Engineer: The target is an acetyltransferase family protein from Enterobacteriaceae: MGHLTIDVQQRPRRSHVADFGICVDSRWKNRGVASALMREMIEMCDNWLRVDRIELTVFVDNAPAIKVYKKFGFEIEGTGKKYALRNGEYVDAYYMARVK

The starting design is an 82-residue minibinder: SHRRRLYLYNLAAFGDTPAERRRRAREIKRELRRVLRDVPLSRAQERALRDVLRRLDRIKDPNDPELARLILRAQMLIQIAQ

The predicted pose of the binder on its target:
């Protein structure tokens, strides 16, 4: 099952910020679903949710995802070193954001 | 501590077959009509919900590429309204 989540921060000084999450079922992989969800997420943030900044993290070796995010206006703002464990080894992640 | 406000968009609601897509389109239109009837809405919200409903009513082909986009938009706008 696939999900898109938009998690809008409620603290007064960060209420213009949302965290983005997407998980796409393998049955819908390669069907344009991720792009369609990205477009609708951005539309909702820009026009309905009072969100000016969308943040995400992505493992540095996920070049396909990073290319999609850059297509939709996300830029790398930093690197989290040893961000997570994957198969017993540390992996870094990029902090990316889209700012309207 | 402040709560985060979560908006969830469920891909399973779209459907894999023409029959499932027709059913989902009928369900979301019904839900749109209910929200338009029962939920206090801003002028902008009312216009957006009516626009999606109008566009969904025009789509007769369950394979129309716009159908998935409109169902997704409707789900999100309904959540925002409630």
């Amino acid at each position: 099952m696939g999900h898109l989540t938009i998690d809008v921060q409620q603290r007064p000084r960060r209420s213009h910020v949302a965290d983005f999450g997407i998980c796409v079922d393998s049955r819908w992989k390669n069907r344009g679903v991720a792009s369609a969800l990205m477009r609708e997420m951005i539309e909702m943030c820009d026009n309905w949710l009072r969100v000016d900044r969308i943040e995400l993290t992505v493992f540095v070796d996920n070049a396909p995802a990073i290319k999609v995010y850059k297509k939709f206006g996300f830029e790398i703002e930093g690197t989290g070193k040893k961000y997570a464990l994957r198969n017993g080894e540390y992996v870094d992640a990029y902090y990316m954001a889209r700012v309207k | 501590s402040h709560r985060r406000r979560l908006y969830l968009y469920n891909l399973a609601a779209f459907g894999d077959t023409p029959a499932e897509r027709r059913r989902r389109a009928r369900e979301i239109k019904r839900e749109l009509r209910r929200v338009l009837r029962d939920v206090p809405l801003s002028r902008a919200q009312e216009r957006a919900l009516r626009d999606v409903l109008r566009r969904l009513d025009r789509i007769k082909d369950p394979n129309d590429p716009e159908l998935a986009r409109l169902i997704l938009r409707a789900q999100m706008l309904i959540q925002i309204a409630q």

Where do they meet?

Analyst: The binder's strand pairs with the target's N-terminal strand, while its helices lie against target L37, E40, M44, W48 and L49. All structures and binding changes here are computed predictions, not observations.

Engineer: The first step mutates the binder with D57N and I80V. In helix 2, D57 has no steady contact; in helix 3, I80 touches target W48 and L49. Would it bind better or worse?

Analyst: Neither; predicted binding is similar. N57 stays out of contact and V80 keeps only target L49, so the lost contact seems dispensable. The start remains the running best.

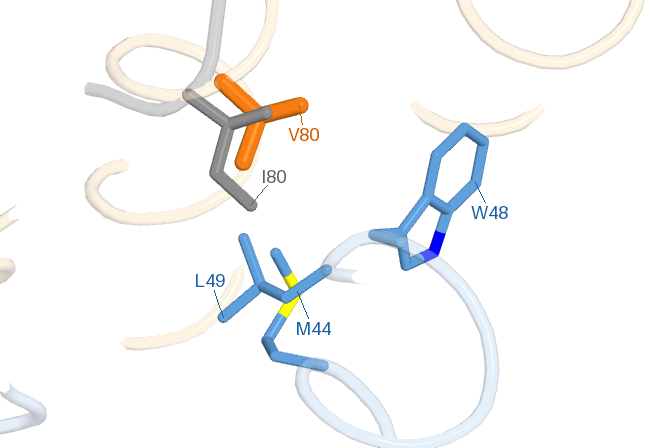
Binder I80V, old side chain gray and new orange, with target M44, W48 and L49 in blue. In every panel, a dashed line is a polar contact in that particular model; the description keeps to bonds found in a majority of the models.

Engineer: Binder Y7 pairs backbones with target I6 and touches V8 and L49; A44, in helix 2, meets target W48. Is Y7V with A44W enhancing, neutral or detrimental?

Analyst: Detrimental, by prediction, so both are dropped. The binder cannot be placed reliably, leaving no contacts to show which mutation is responsible.

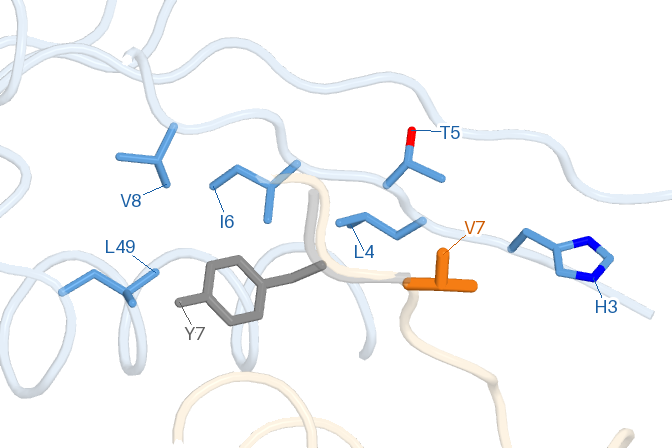
Binder Y7V with target H3 through I6, V8 and L49.

Engineer: Binder R69, in helix 3, sits near the like charge of target R39. Is R69S predicted to strengthen or weaken binding?

Analyst: Neither, so R69 stays. S69 only grazes target E40, and the binder gains helix contacts while losing strand contacts. Removing the repulsion apparently isn't enough.

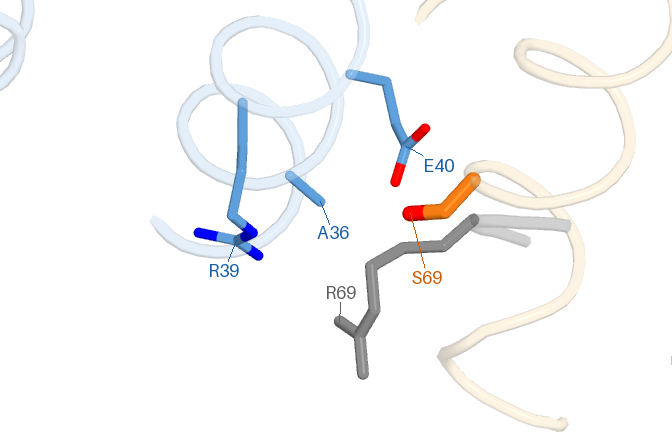
Binder R69S with target A36, R39 and E40.

Engineer: Binder A44 touches target W48, and M76, in helix 3, rests on target M44. What is your best estimate for A44L with M76R?

Analyst: Binding weakens greatly, by this estimate, and neither is kept. No dependable pose emerges. A charge against greasy target M44 could be costly, though this pair doesn't isolate it.

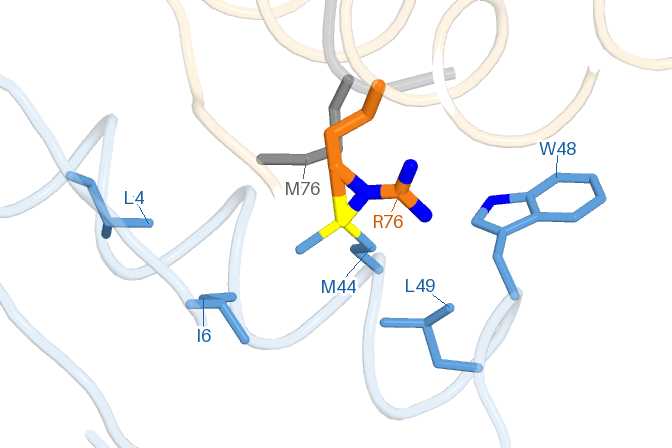
Binder M76R with target L4, I6, M44, W48 and L49.

Engineer: Binder Y7 contacts target I6, V8 and L49, while loop residue F14 has no steady partner. Would binding be better or worse after Y7R with F14E?

Analyst: Better, as modelled, and this becomes the running best. R7 only brushes target L4 and T5, and E14 has no steady contact, but the pose shifts. Binder H2, R4, L6 and N10 now pair backbones with target Q10, V8, I6 and G2. This new strand alignment may explain the gain, which neither mutation can claim alone.

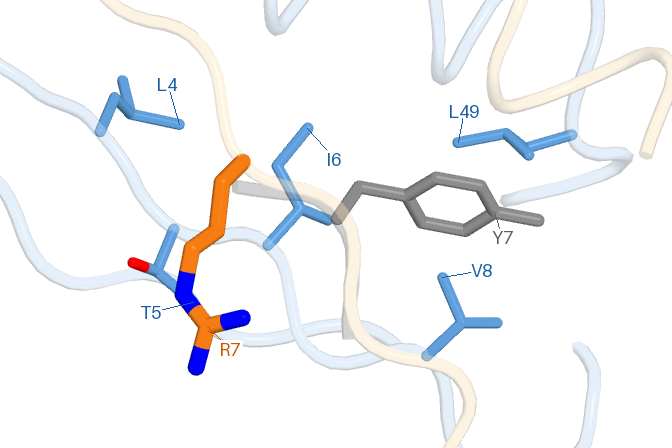
Binder Y7R with target L4, T5, I6, V8 and L49.

Engineer: Binder loop residue N10 pairs with target G2 and touches V33 and L37; binder A44 meets target W48. How would you classify N10M with A44Y?

Analyst: Neutral for predicted affinity, so neither carries forward. M10 keeps the backbone bond and trades target V33 for A36, while Y44 still meets target W48. The exchange looks even.

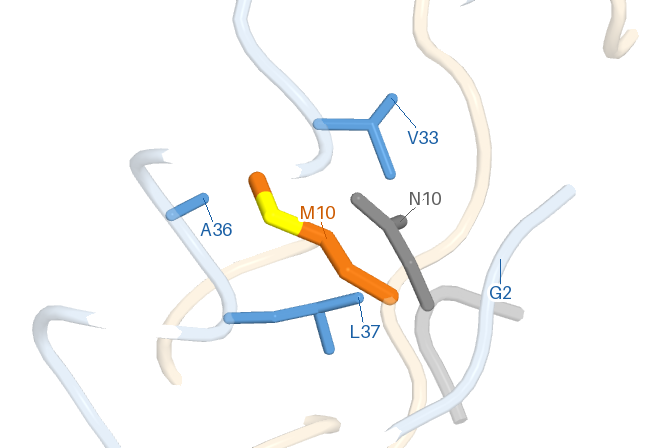
Binder N10M with target G2, V33, A36 and L37.

Engineer: On the binder's strand, L6 pairs with target I6 and touches L49. Is L6F predicted to strengthen or weaken binding?

Analyst: Predicted to strengthen it, and it is kept. F6 retains those contacts and reaches target V8 and M44, while binder R3 gains target Q9. The ring probably fills the hydrophobic space between the target's strand and helix more fully.

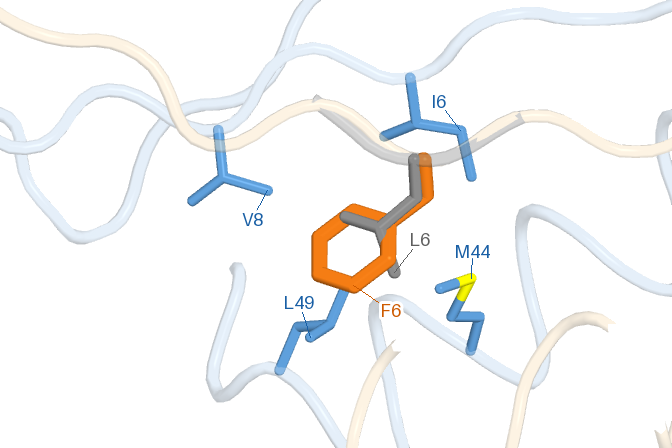
Binder L6F with target I6, V8, M44 and L49.

Engineer: Binder strand residue R3 lies against target D7 and Q9 and forms a salt bridge with D19. Does R3Y strengthen, weaken or preserve binding?

Analyst: Preserves it, by this estimate, and R3 stays. Y3 keeps the packing without the bridge, and binder H2 loses its packing against target Q10. The bridge seems to add little, perhaps because water competes for these charges.

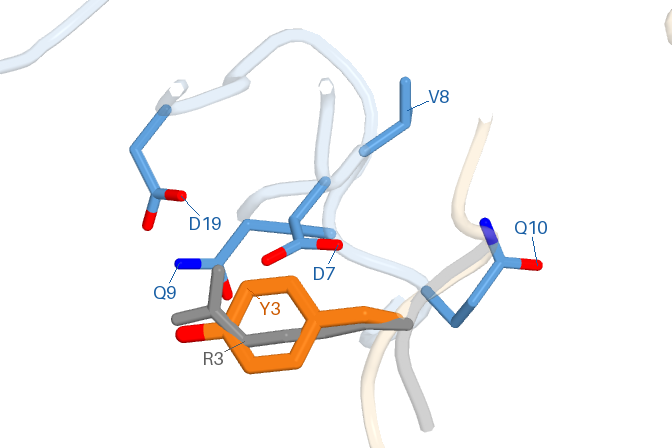
Binder R3Y with target D7 through Q10 and D19.

Engineer: This step combines R3Y with F6I. Binder R3 has those same partners, and F6 nestles against target V8, M44 and L49. Better or worse?

Analyst: Worse, the prediction says, so both are dropped. Y3 behaves as before, while binder I6 keeps its backbone bond but loses target V8. Since R3Y alone is neutral, the likely cause is isoleucine's shorter reach.

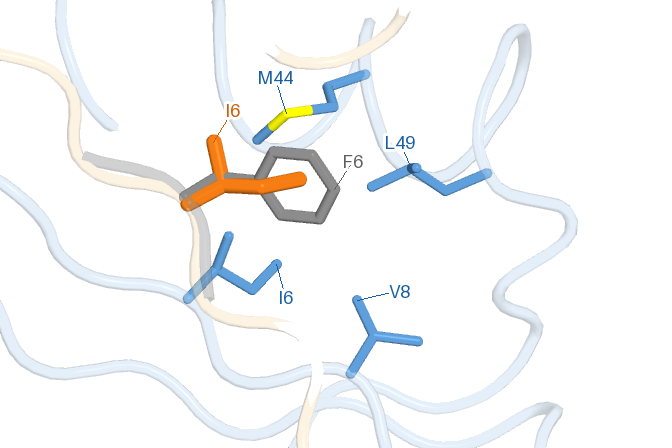
Binder F6I with target I6, V8, M44 and L49.

Engineer: Binder M76 now lies against target E43 and M44. Is M76N enhancing, neutral or detrimental?

Analyst: Strongly detrimental, as computed, so M76 stays. N76 keeps only target M44, and new contacts from binder R7 and L8 don't compensate. A polar amide probably pays for shedding water beside this hydrophobic surface.

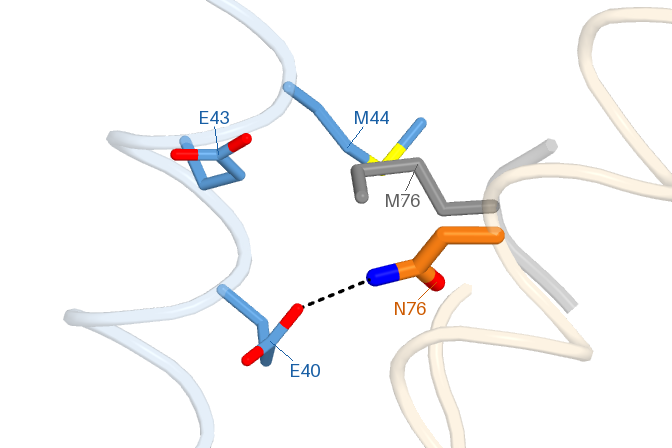
Binder M76N with target E40, E43 and M44.

Engineer: Binder A44 now just grazes target W48. Is A44R predicted to strengthen or weaken binding?

Analyst: Predicted to strengthen it, giving a new running best. R44 lies against target W48 and hydrogen-bonds to the backbone of N47. That bond may be what matters, since tyrosine here, in a paired step, offers packing alone without a gain.

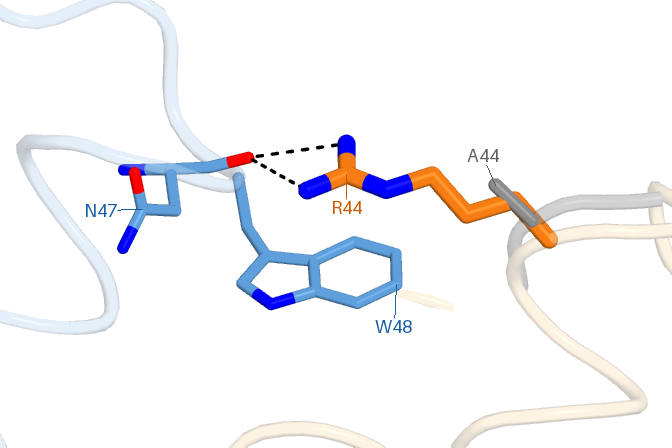
Binder A44R with target N47 and W48.

Engineer: Binder N10 still pairs with target G2 and touches V33 and L37. What is your estimate for N10F?

Analyst: It strengthens binding, by this estimate, and carries forward. F10 holds the backbone bond and covers target V33 and A36. A rigid ring may suit this nonpolar patch better than an amide or flexible methionine.

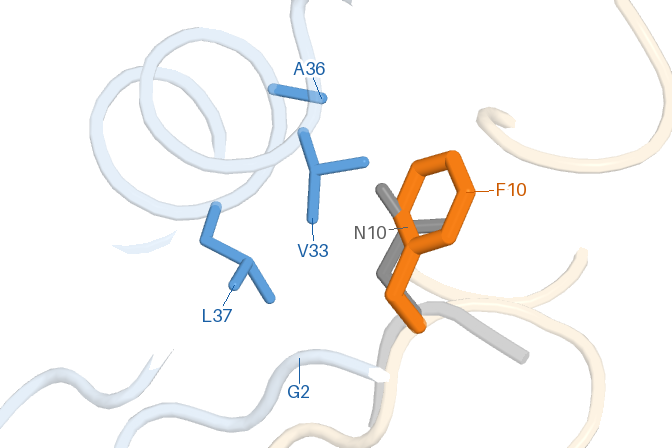
Binder N10F with target G2, V33, A36 and L37.

Engineer: Binder R69 now lacks a steady contact, while M76 touches target E40, M44 and W48. Would binding be better or worse after R69E with M76G?

Analyst: Better, as predicted, and both are kept. E69 forms a salt bridge with target R39, G76 scarcely reaches target E40 and M44, and binder L8 gains target M44. The bridge may help, and glycine, unlike asparagine, buries no polar side chain, but their contributions can't be separated.

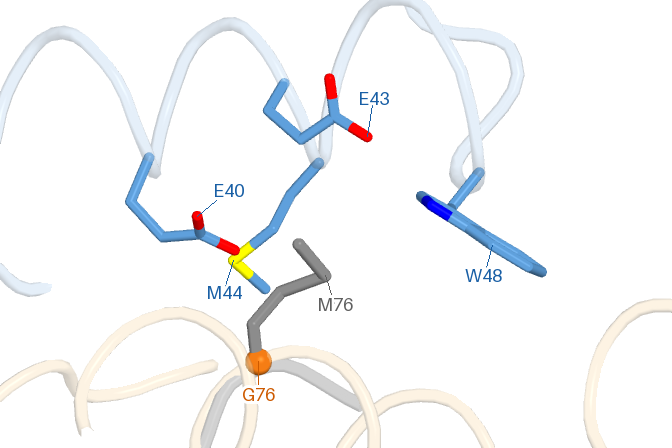
Binder M76G with target E40, E43, M44 and W48.

Engineer: Binder R7 only brushes target L4 and T5. How would you classify R7D?

Analyst: Neutral, by prediction, so R7 stays. Binder D7 hydrogen-bonds to target H3 and T5 and leans on H3. Those bonds may merely replace bonds to water.

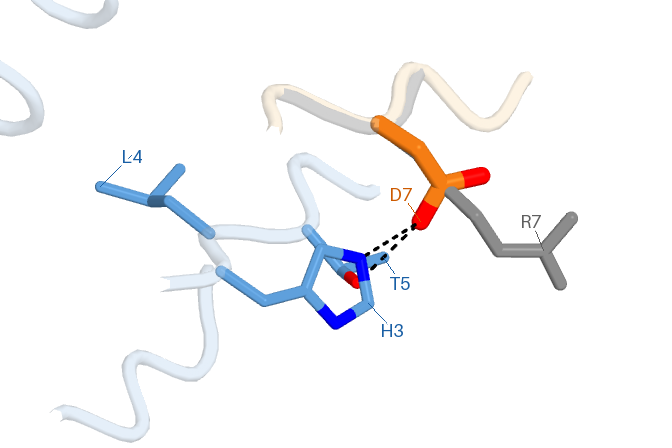
Binder R7D with target H3, L4 and T5.

Engineer: Binder F6 sits among target I6, V8, M44 and L49, and G76 skims target E40 and M44. Is F6D with G76D predicted to strengthen or weaken binding?

Analyst: Predicted to weaken it greatly, and neither is kept. No reliable pose remains. Losing the ring and bringing two carboxylates toward hydrophobic surface are plausible causes, in unknown shares.

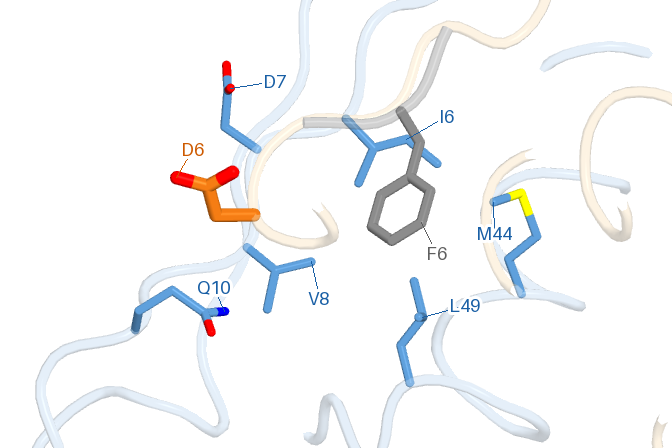
Binder F6D, laid onto the earlier design's pose, with target I6, D7, V8, Q10, M44 and L49.

Engineer: Binder F10 pairs with target G2 and covers V33, A36 and L37; its loop neighbour L11 grazes target M1. Does F10W with L11A strengthen, weaken or preserve binding?

Analyst: Preserves it, by this estimate, so the running best stands. W10 keeps the backbone bond and trades packing against target L37 for G2, while A11 skims target M1 and G2. The larger ring offers no apparent advantage in this pair.

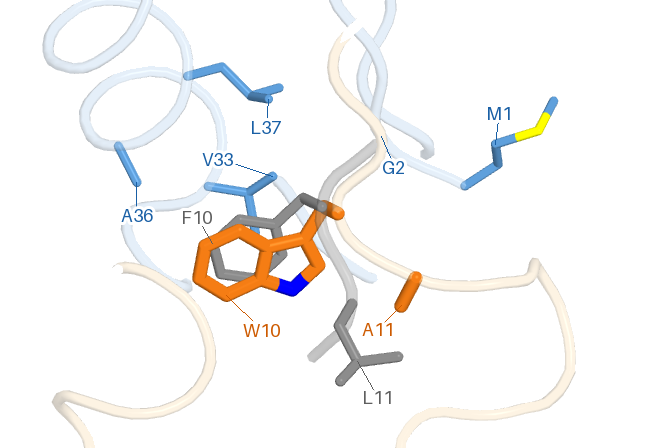
Binder F10W and L11A with target M1, G2, V33, A36 and L37.

Engineer: Which design is best overall?

Analyst: The one carrying L6F, Y7R, N10F, F14E, A44R, R69E and M76G. It has a confidently modelled interface and is predicted to bind far better than the start: SHRRRFRLYFLAAEGDTPAERRRRAREIKRELRRVLRDVPLSRRQERALRDVLRRLDRIKDPNDPELAELILRAQGLIQIAQ

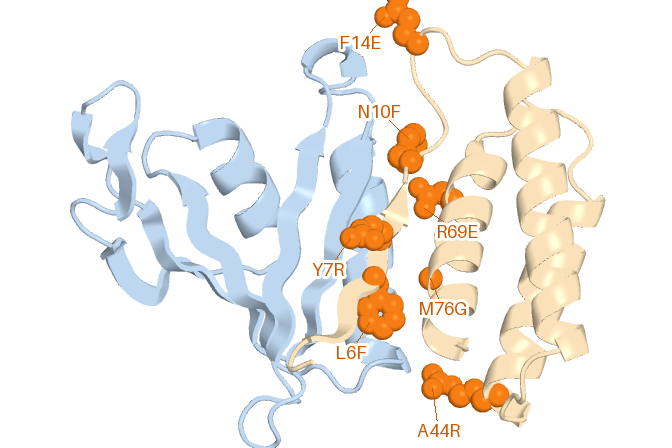
The final complex, target pale blue and binder pale orange, with side chains changed from the start as orange spheres.

Engineer: What does this target want from a binder?

Analyst: The predictions favor backbone pairing of binder positions 2, 4, 6, 8 and 10 with target Q10, V8, I6, L4 and G2. Phenylalanine suits position 6, against target V8, M44 and L49, and position 10, over target V33, A36 and L37.

On the binder's helices, they favor arginine at 44 beside target N47 and W48, with L72, L77 and I80 supplying hydrophobic contact and R73 bridging to target E40. Glutamate at 69, facing target R39, is favored together with glycine at 76.

They disfavor trading the ring at 6 for a smaller side chain, or putting a polar or charged one at 76. Extra hydrogen bonds at 7 bring no predicted gain.